Tuning a minibinder against ribosomal protein eL18

The starting design was a helical minibinder of 89 residues that laid its fourth helix across a strand and the neighboring helices of its target, the large ribosomal subunit protein eL18 from Thermoplasma acidophilum. All structures and binding changes here came from a prediction model's assessment of each variant's interface, and none was measured.

Target sequence: MDVSNKVSRALTQEIETLANISRESGSKLWRDIAERLASRRRGYASVNLSKIDKYAKDGDIIVVPGYVLGVGKISKKVTVGAYKFSKTAMEKLSNSGCAFMNISEIAKDNPKGTNVKIMR

Starting binder: SDDLSFRELKKIREFLENTDGAVKELMSKYSKKDLRRMARKMIRRLRRQIRRLEKSDEVSEEEKEERLKLLRQVIWLLKSFIYMVDMSQ

Co-folded model of the target and the binder:
Amino acid sequence: MDVSNKVSRALTQEIETLANISRESGSKLWRDIAERLASRRRGYASVNLSKIDKYAKDGDIIVVPGYVLGVGKISKKVTVGAYKFSKTAMEKLSNSGCAFMNISEIAKDNPKGTNVKIMR
Amino acid sequence: SDDLSFRELKKIREFLENTDGAVKELMSKYSKKDLRRMARKMIRRLRRQIRRLEKSDEVSEEEKEERLKLLRQVIWLLKSFIYMVDMSQ
Repeated sequence: MDVSNKVSRALTQEIETLANISRESGSKLWRDIAERLASRRRGYASVNLSKIDKYAKDGDIIVVPGYVLGVGKISKKVTVGAYKFSKTAMEKLSNSGCAFMNISEIAKDNPKGTNVKIMR
Repeated sequence: SDDLSFRELKKIREFLENTDGAVKELMSKYSKKDLRRMARKMIRRLRRQIRRLEKSDEVSEEEKEERLKLLRQVIWLLKSFIYMVDMSQ
């Protein structure tokens, strides 16, 4: 099985899951995220940990419709959902006690999108 | 009951807050498949506990919210654990 097919299938499943959650909950937020992920990847966000640290507060739920990159520090305890995390971002988030996951995993536990901050 | 105590939940949170360390330690003993299964089983258990707590009138609303917050935090850390297991070699 082609590795590129597995990545494409995983993204398609992520998009479909978000769209389904949006339809069932009535939330526009997850639909908007799904539509952004369905578009061309050059339009995806890229957000460094320094930006998250600057604007987030402890306990925030952050969604990045794209990439989380590892430049800077993270001293806040947050939950972050993204399309992908760089290796450095994962290490720093892990060492700071942050939670990080695919966006759909946030949506499964927060289908209305209540108190979600979108960062680009 | 199936419920974890507040003290037990705090200990699990403390272990999982160093997610990279938790993954490294447990992967020395268990396969990726087993770790994913164990973590998903714990998430289901905690979700059941949340549902029971939401219906309960045995504690104050302030204590209920504090316990719900901790339960949700542990679930999110378990999802991070699974994510990191999936990304490990």

At the center, binder S80 hydrogen-bonded to the backbone of target F100. Around it, binder W76, L77, Y83, M84 and M87 covered a largely nonpolar patch that included target M90, A99, F100 and M101. On one side, binder K79 and R47 formed salt bridges with acidic target residues, and on another, binder E17, T19 and D20 met the region around target S94 and G97. Each candidate was made from, and compared with, the best design so far, called the reference.

The first candidate combined E17→T and S80→M. Binder E17 had formed a salt bridge with target K77 and a backbone hydrogen bond with G97, while S80 had rested against target A99 and F100. Our calculations indicated that the pair strongly disfavored complex formation. The model found no reliable placement for the binder, perhaps because methionine could not fit where serine had approached the strand.

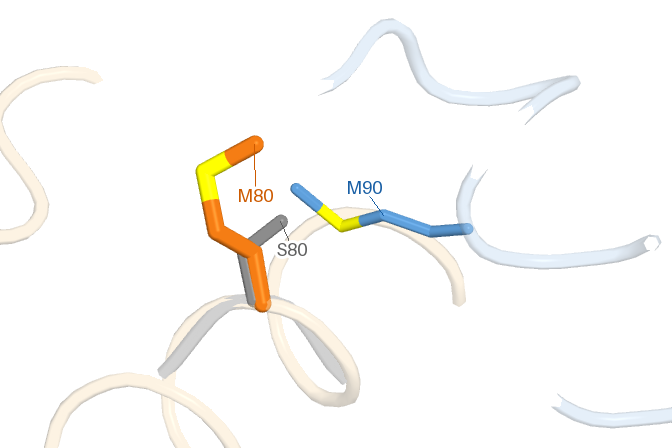
S80→M near target M90, with the old binder overlaid on the new pose, the old side chain in gray, the new in orange and target residues in blue. Each close-up shows one of several predicted models, with close polar atoms joined by dashes; the description keeps to bonds found in a majority of the models.

Next came E17→Y, T19→H and Y83→D. Besides the contacts of binder E17, these involved a hydrogen bond from the T19 backbone to target S94, and the Y83 ring lying against target F85, M90, F100 and M101. Binding dropped sharply, per the model, and no dependable pose emerged. Burying a short, charged aspartate in that nonpolar patch was a plausible cost, though the other swaps may have contributed.

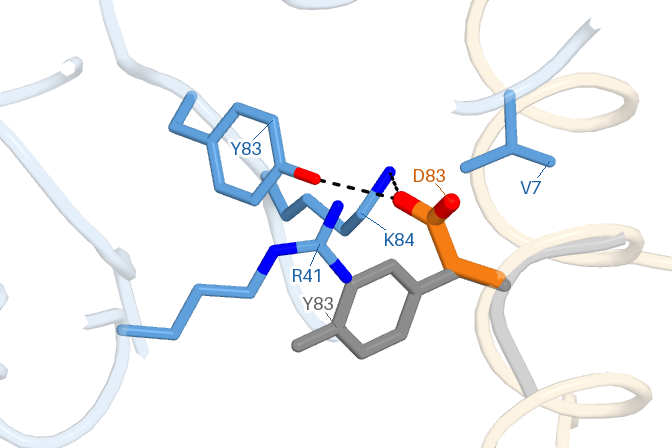
Binder Y83→D with target V7, R41, Y83 and K84, the old binder overlaid on the new pose.

The swaps E17→H, R47→N and S80→V replaced the binder's salt-bridge partners for target K77 and D109, along with the serine bonded to target F100. This variant was predicted to engage the target far less strongly than the reference did. Its placement was uncertain, but losing both charges and the serine hydroxyl could have removed much of what oriented the binder.

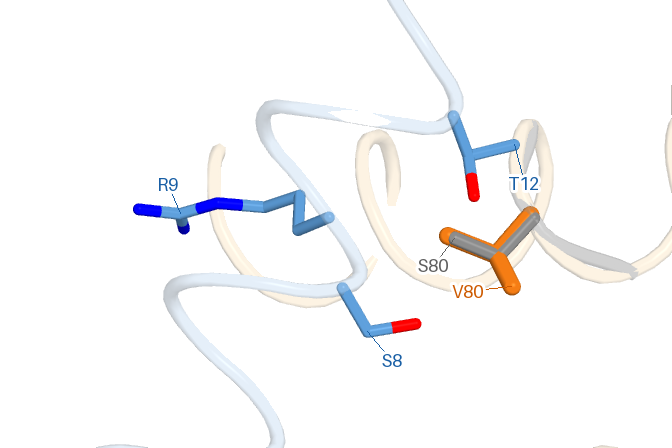
S80→V with target S8, R9 and T12, the old binder overlaid on the new pose.

Another candidate paired D20→L with Y83→V. The backbone of binder D20 had bonded to target S94, and Y83 had covered the nonpolar patch. The calculations indicated that these swaps disfavored complex formation. Binder L20 only grazed target S94 and N95, V83 hardly reached target M90 and F100, and binder T19 lost its hydrogen bond. Valine was probably too short to replace the ring.

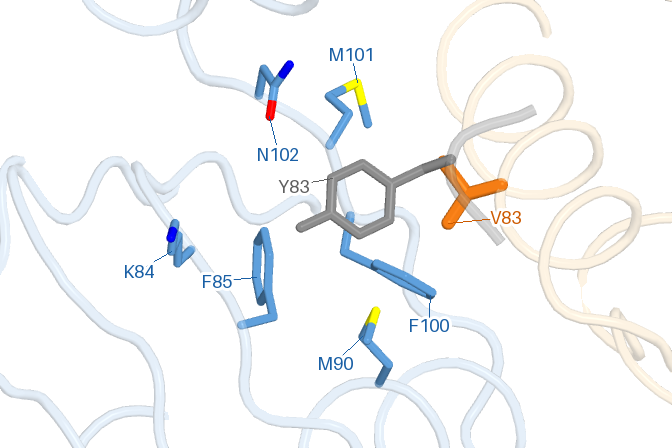
Y83→V among target F85, M90, F100 and M101.

The next swaps were T19→Q and K79→F. Binder T19 had bonded to target S94, while K79 had lain along target M101 and E105 and formed salt bridges with E105 and D109. Modelled binding fell steeply. Binder Q19 reached the backbone of target C98, and F79 retained the packing without the salt bridges. Binder R47 gained a salt bridge with target E105 but also approached the like-charged target K108. Either swap could have been responsible.

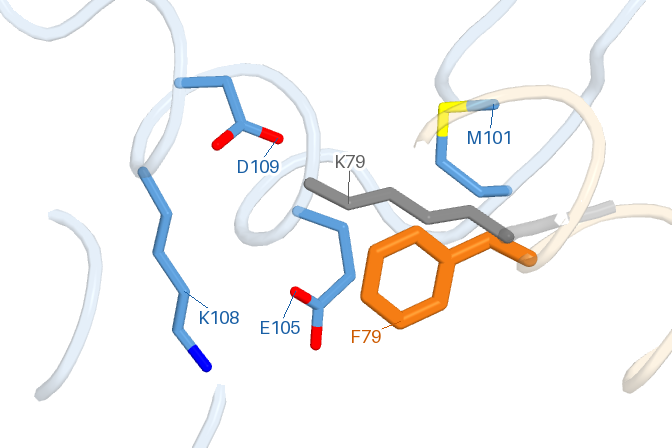
K79→F beside target M101, E105, K108 and D109.

A broader candidate carried G21→A, W76→M, K79→M and Y83→R. Binder G21 had made no lasting contact, but W76 had touched target I61, T79 and M101, K79 the acidic pair, and Y83 the nonpolar patch. The variant was expected to engage far less strongly than the reference, and it had no trustworthy pose. Removing two aromatic side chains and the lysine together may have left too little support.

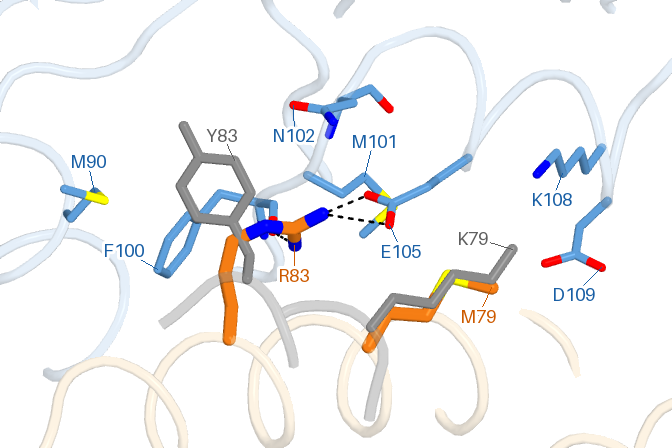
Y83→R and K79→M with target M90, F100, M101, E105 and D109.

The pair I12→M and K79→V changed a binder residue without steady target contact and the lysine facing target E105 and D109. By our calculations, it disfavored complex formation. Binder M12 stayed off the interface, and V79 still touched target M101 and E105 but offered no charge. Lost polar contacts, including that of binder D20 with target S94, may have gone uncompensated. The starting design remained the reference.

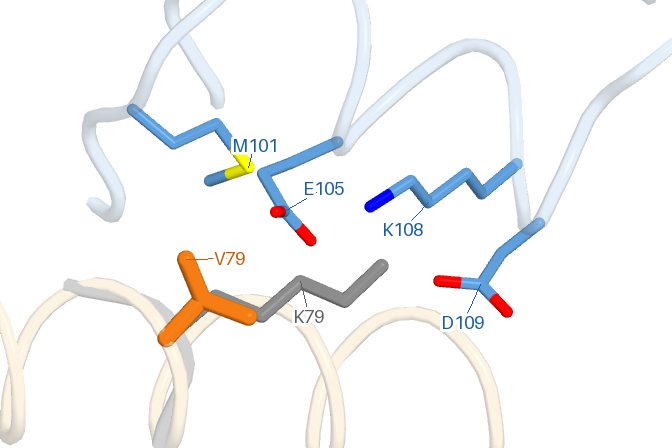
K79→V beside target M101, E105, K108 and D109.

Then K79→F was tried with Y83→K, replacing the lysine at the target's acidic pair and the tyrosine on its nonpolar patch. Binding rose, per the model, and this candidate became the reference. Binder F79 lay against target M101 and E105, while K83 maintained contact with target F85, M90, F100 and M101 and added a hydrogen bond to N102. Lysine's hydrocarbon stem can cover nonpolar surface while its amino group reaches a polar partner. Since F79 had also appeared in a much poorer candidate, K83 seemed the likelier source of the gain, though neither swap was tested alone.

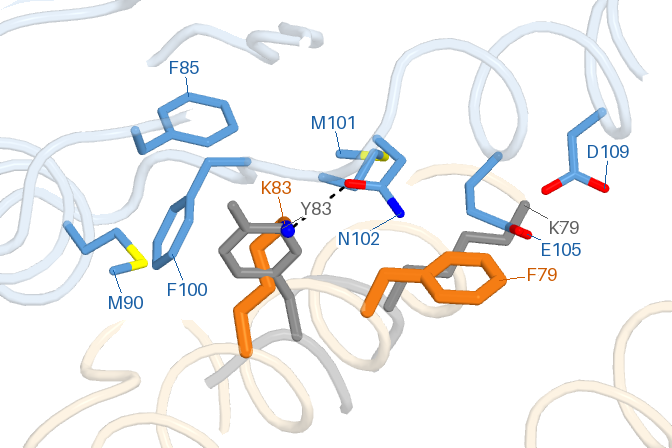
Y83→K and K79→F with target F85, M90, F100, M101, N102 and E105.

On this background came E17→M, Q73→T and L77→Y. Binder E17 had shared a backbone hydrogen bond with target G97, Q73 had lacked a steady partner, and L77 had touched target A99. The variant was predicted to engage slightly more strongly than the reference, and all three swaps were carried forward. Binder M17 leaned on target K77, and T73 remained out of contact. Binder Y77 spread over target G97, C98 and A99 and bonded to the G97 backbone, a possible advantage of a ring tipped with a hydroxyl.

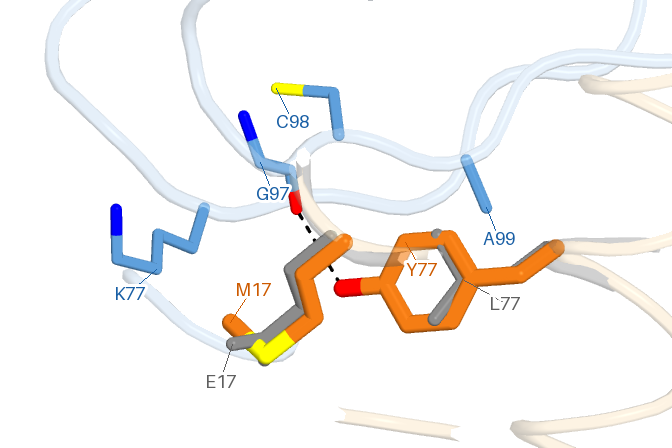
L77→Y and E17→M with target K77, G97, C98 and A99.

The following candidate contained D20→G, S80→T and D86→E. Binder D20 had touched target N95, S80 had bonded to target F100, and D86 had made no regular contact. The calculations indicated that the set was about neutral toward complex formation, so it was not kept. Binder T80 preserved the hydrogen bond and touched target A99, while G20 bonded to target S94 as T19 let go. Threonine resembles valine in shape, so its acceptance suggested that the hydroxyl mattered here.

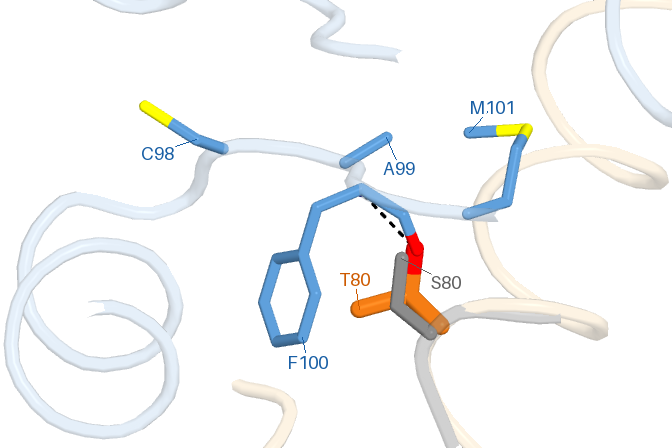
S80→T against target C98, A99, F100 and M101.

The swaps I75→K and S80→M replaced an isoleucine that had just brushed target D109 and the serine at target F100. Predicted binding dropped sharply, leaving no well-defined pose. Both candidates containing binder M80 had now behaved this way, which was consistent with crowding against the strand.

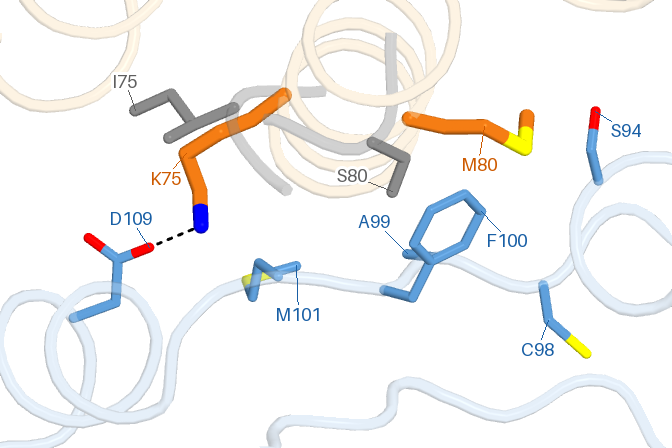
S80→M and I75→K with target A99, F100, M101 and D109.

Next were D20→S, Y77→L and M87→Q. Binder D20 had contacted target N95, Y77 the target stretch from G97 to A99, and M87 target K87 and M90. In the model, the variant engaged about as strongly as the reference, which was retained. Binder S20 bonded to target N95, L77 touched only target A99, and Q87 only target M90. A new backbone bond from binder M17 to target G97 may have offset the loss of the tyrosine's bond.

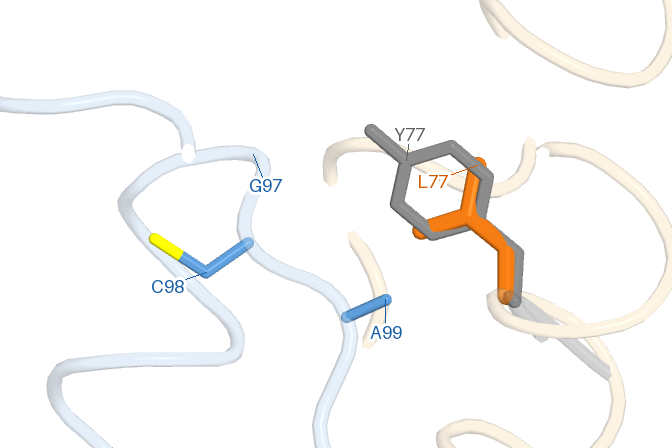
Y77→L beside target G97, C98 and A99.

Another candidate joined W76→F, F79→K and S80→T. Binder W76 had contacted target I61, T79 and M101 and bonded to D109, F79 had covered target M101 and E105, and S80 had bonded to target F100. The computed effect on complex formation was roughly neutral, and the reference stood. Binder F76 met target T79, M101 and I106, K79 recovered its salt bridges, and T80 kept the hydrogen bond. Position 79 apparently accommodated either lysine or phenylalanine, although opposing effects could have cancelled.

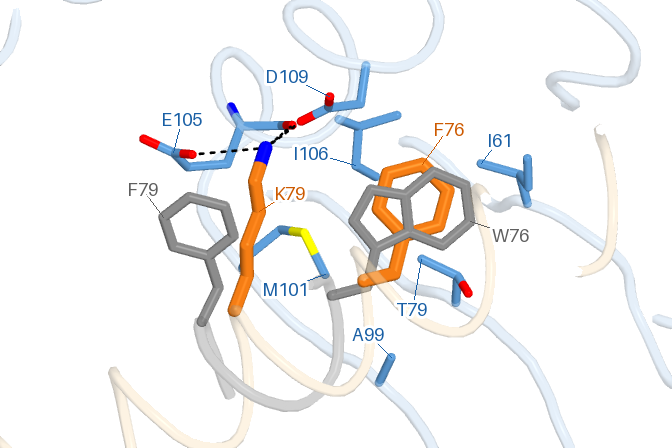
W76→F and F79→K with target I61, T79, M101, E105, I106 and D109.

The swaps W76→F and F79→K were then tried with D20→S and S80→Y, the latter two replacing the partners of target N95 and F100. Binding fell steeply, per the model, and the binder could not be placed with confidence. The other three swaps had each appeared in neutral candidates, so suspicion fell on the bulky tyrosine at binder position 80.

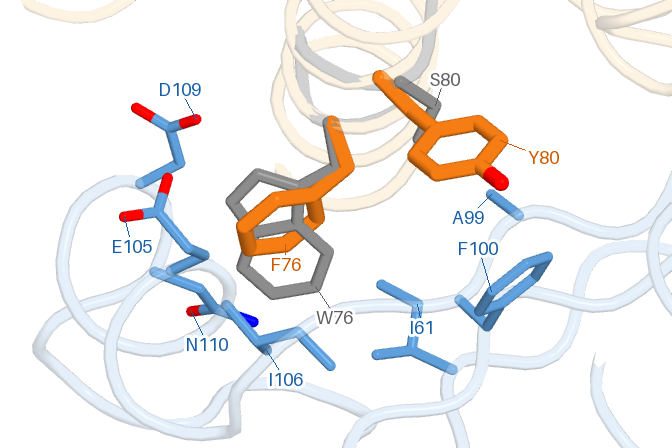
W76→F and S80→Y with target I61, A99, F100, E105 and D109, the old binder overlaid on the new pose.

The next set was R7→S, T19→S, M27→R and W76→Q. Binder R7 and M27 had made no persistent contact, T19 had bonded through its backbone to target S94, and W76 had spanned target I61, T79, M101 and D109. This variant was predicted to engage slightly more strongly than the reference and replaced it. Binder Q76 hydrogen-bonded to target T79 while still touching M101. Binder N18, S19 and D20 all bonded to target S94, with N18 also reaching target N95, whereas S7 and R27 stayed clear. The richer polar network may have outweighed the lost tryptophan surface.

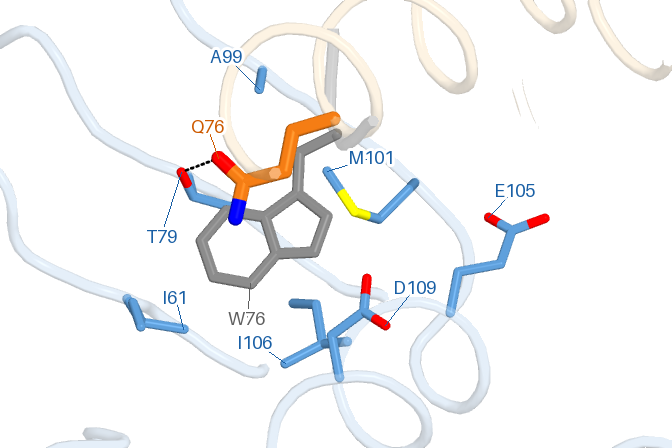
W76→Q with target I61, T79, M101 and D109.

The swaps M17→S, K83→W and M87→Y followed. Binder M17 had only skimmed target K77, S94 and G97, K83 had crossed the nonpolar patch to target N102, and M87 had touched target K87, M90 and E91. Our calculations indicated little effect on complex formation, and the swaps were not adopted. Binder W83 kept the lysine's contacts and added target Y83 and K84, while S17 remained marginal and Y87 touched only target M90. Any benefit of the larger ring may have been balanced by lost bonds to target S94 and the approach of binder D20 to the like-charged target E91.

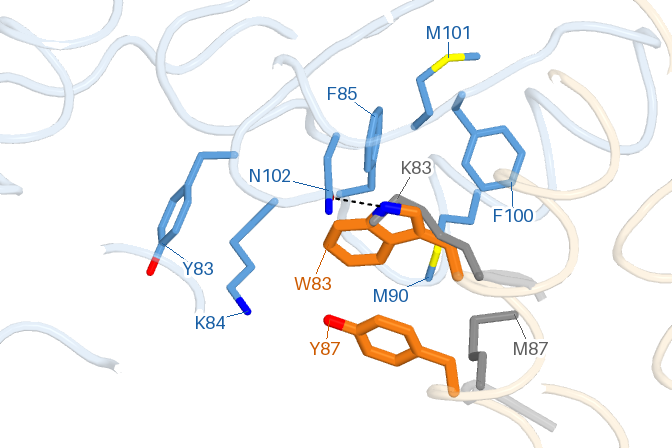
Binder K83→W and M87→Y with target Y83, K84, F85, M90, F100 and N102.

The best design overall therefore carried R7→S, E17→M, T19→S, M27→R, Q73→T, W76→Q, L77→Y, K79→F and Y83→K. Its interface was modelled with confidence, and its predicted binding was far better than that of the starting design.

Final binder: SDDLSFSELKKIREFLMNSDGAVKELRSKYSKKDLRRMARKMIRRLRRQIRRLEKSDEVSEEEKEERLKLLRTVIQYLFSFIKMVDMSQ

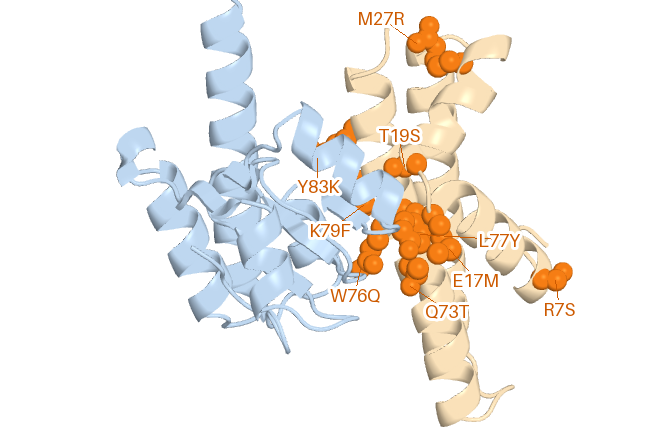
The final complex, with the target in pale blue, the binder in pale orange and the side chains that differ from the start as orange spheres.

For this target, the predictions favored a helix held close to the strand around target F100, with a small hydroxyl-bearing residue, serine or threonine, at binder position 80. At binder position 83 they favored lysine or tryptophan, which both covered the nonpolar patch and bonded to target N102, with binder M84 and M87 alongside on target M90. Binder position 79 accepted phenylalanine or lysine along target M101 and E105, position 76 accepted an aromatic residue or glutamine, and position 77 accepted tyrosine or leucine. Polar residues at binder positions 18 to 20 suited target S94 and N95. The choices to avoid were methionine, tyrosine or valine at binder position 80 and aspartate, valine or arginine at 83, with the caution that each was seen only in company with other swaps.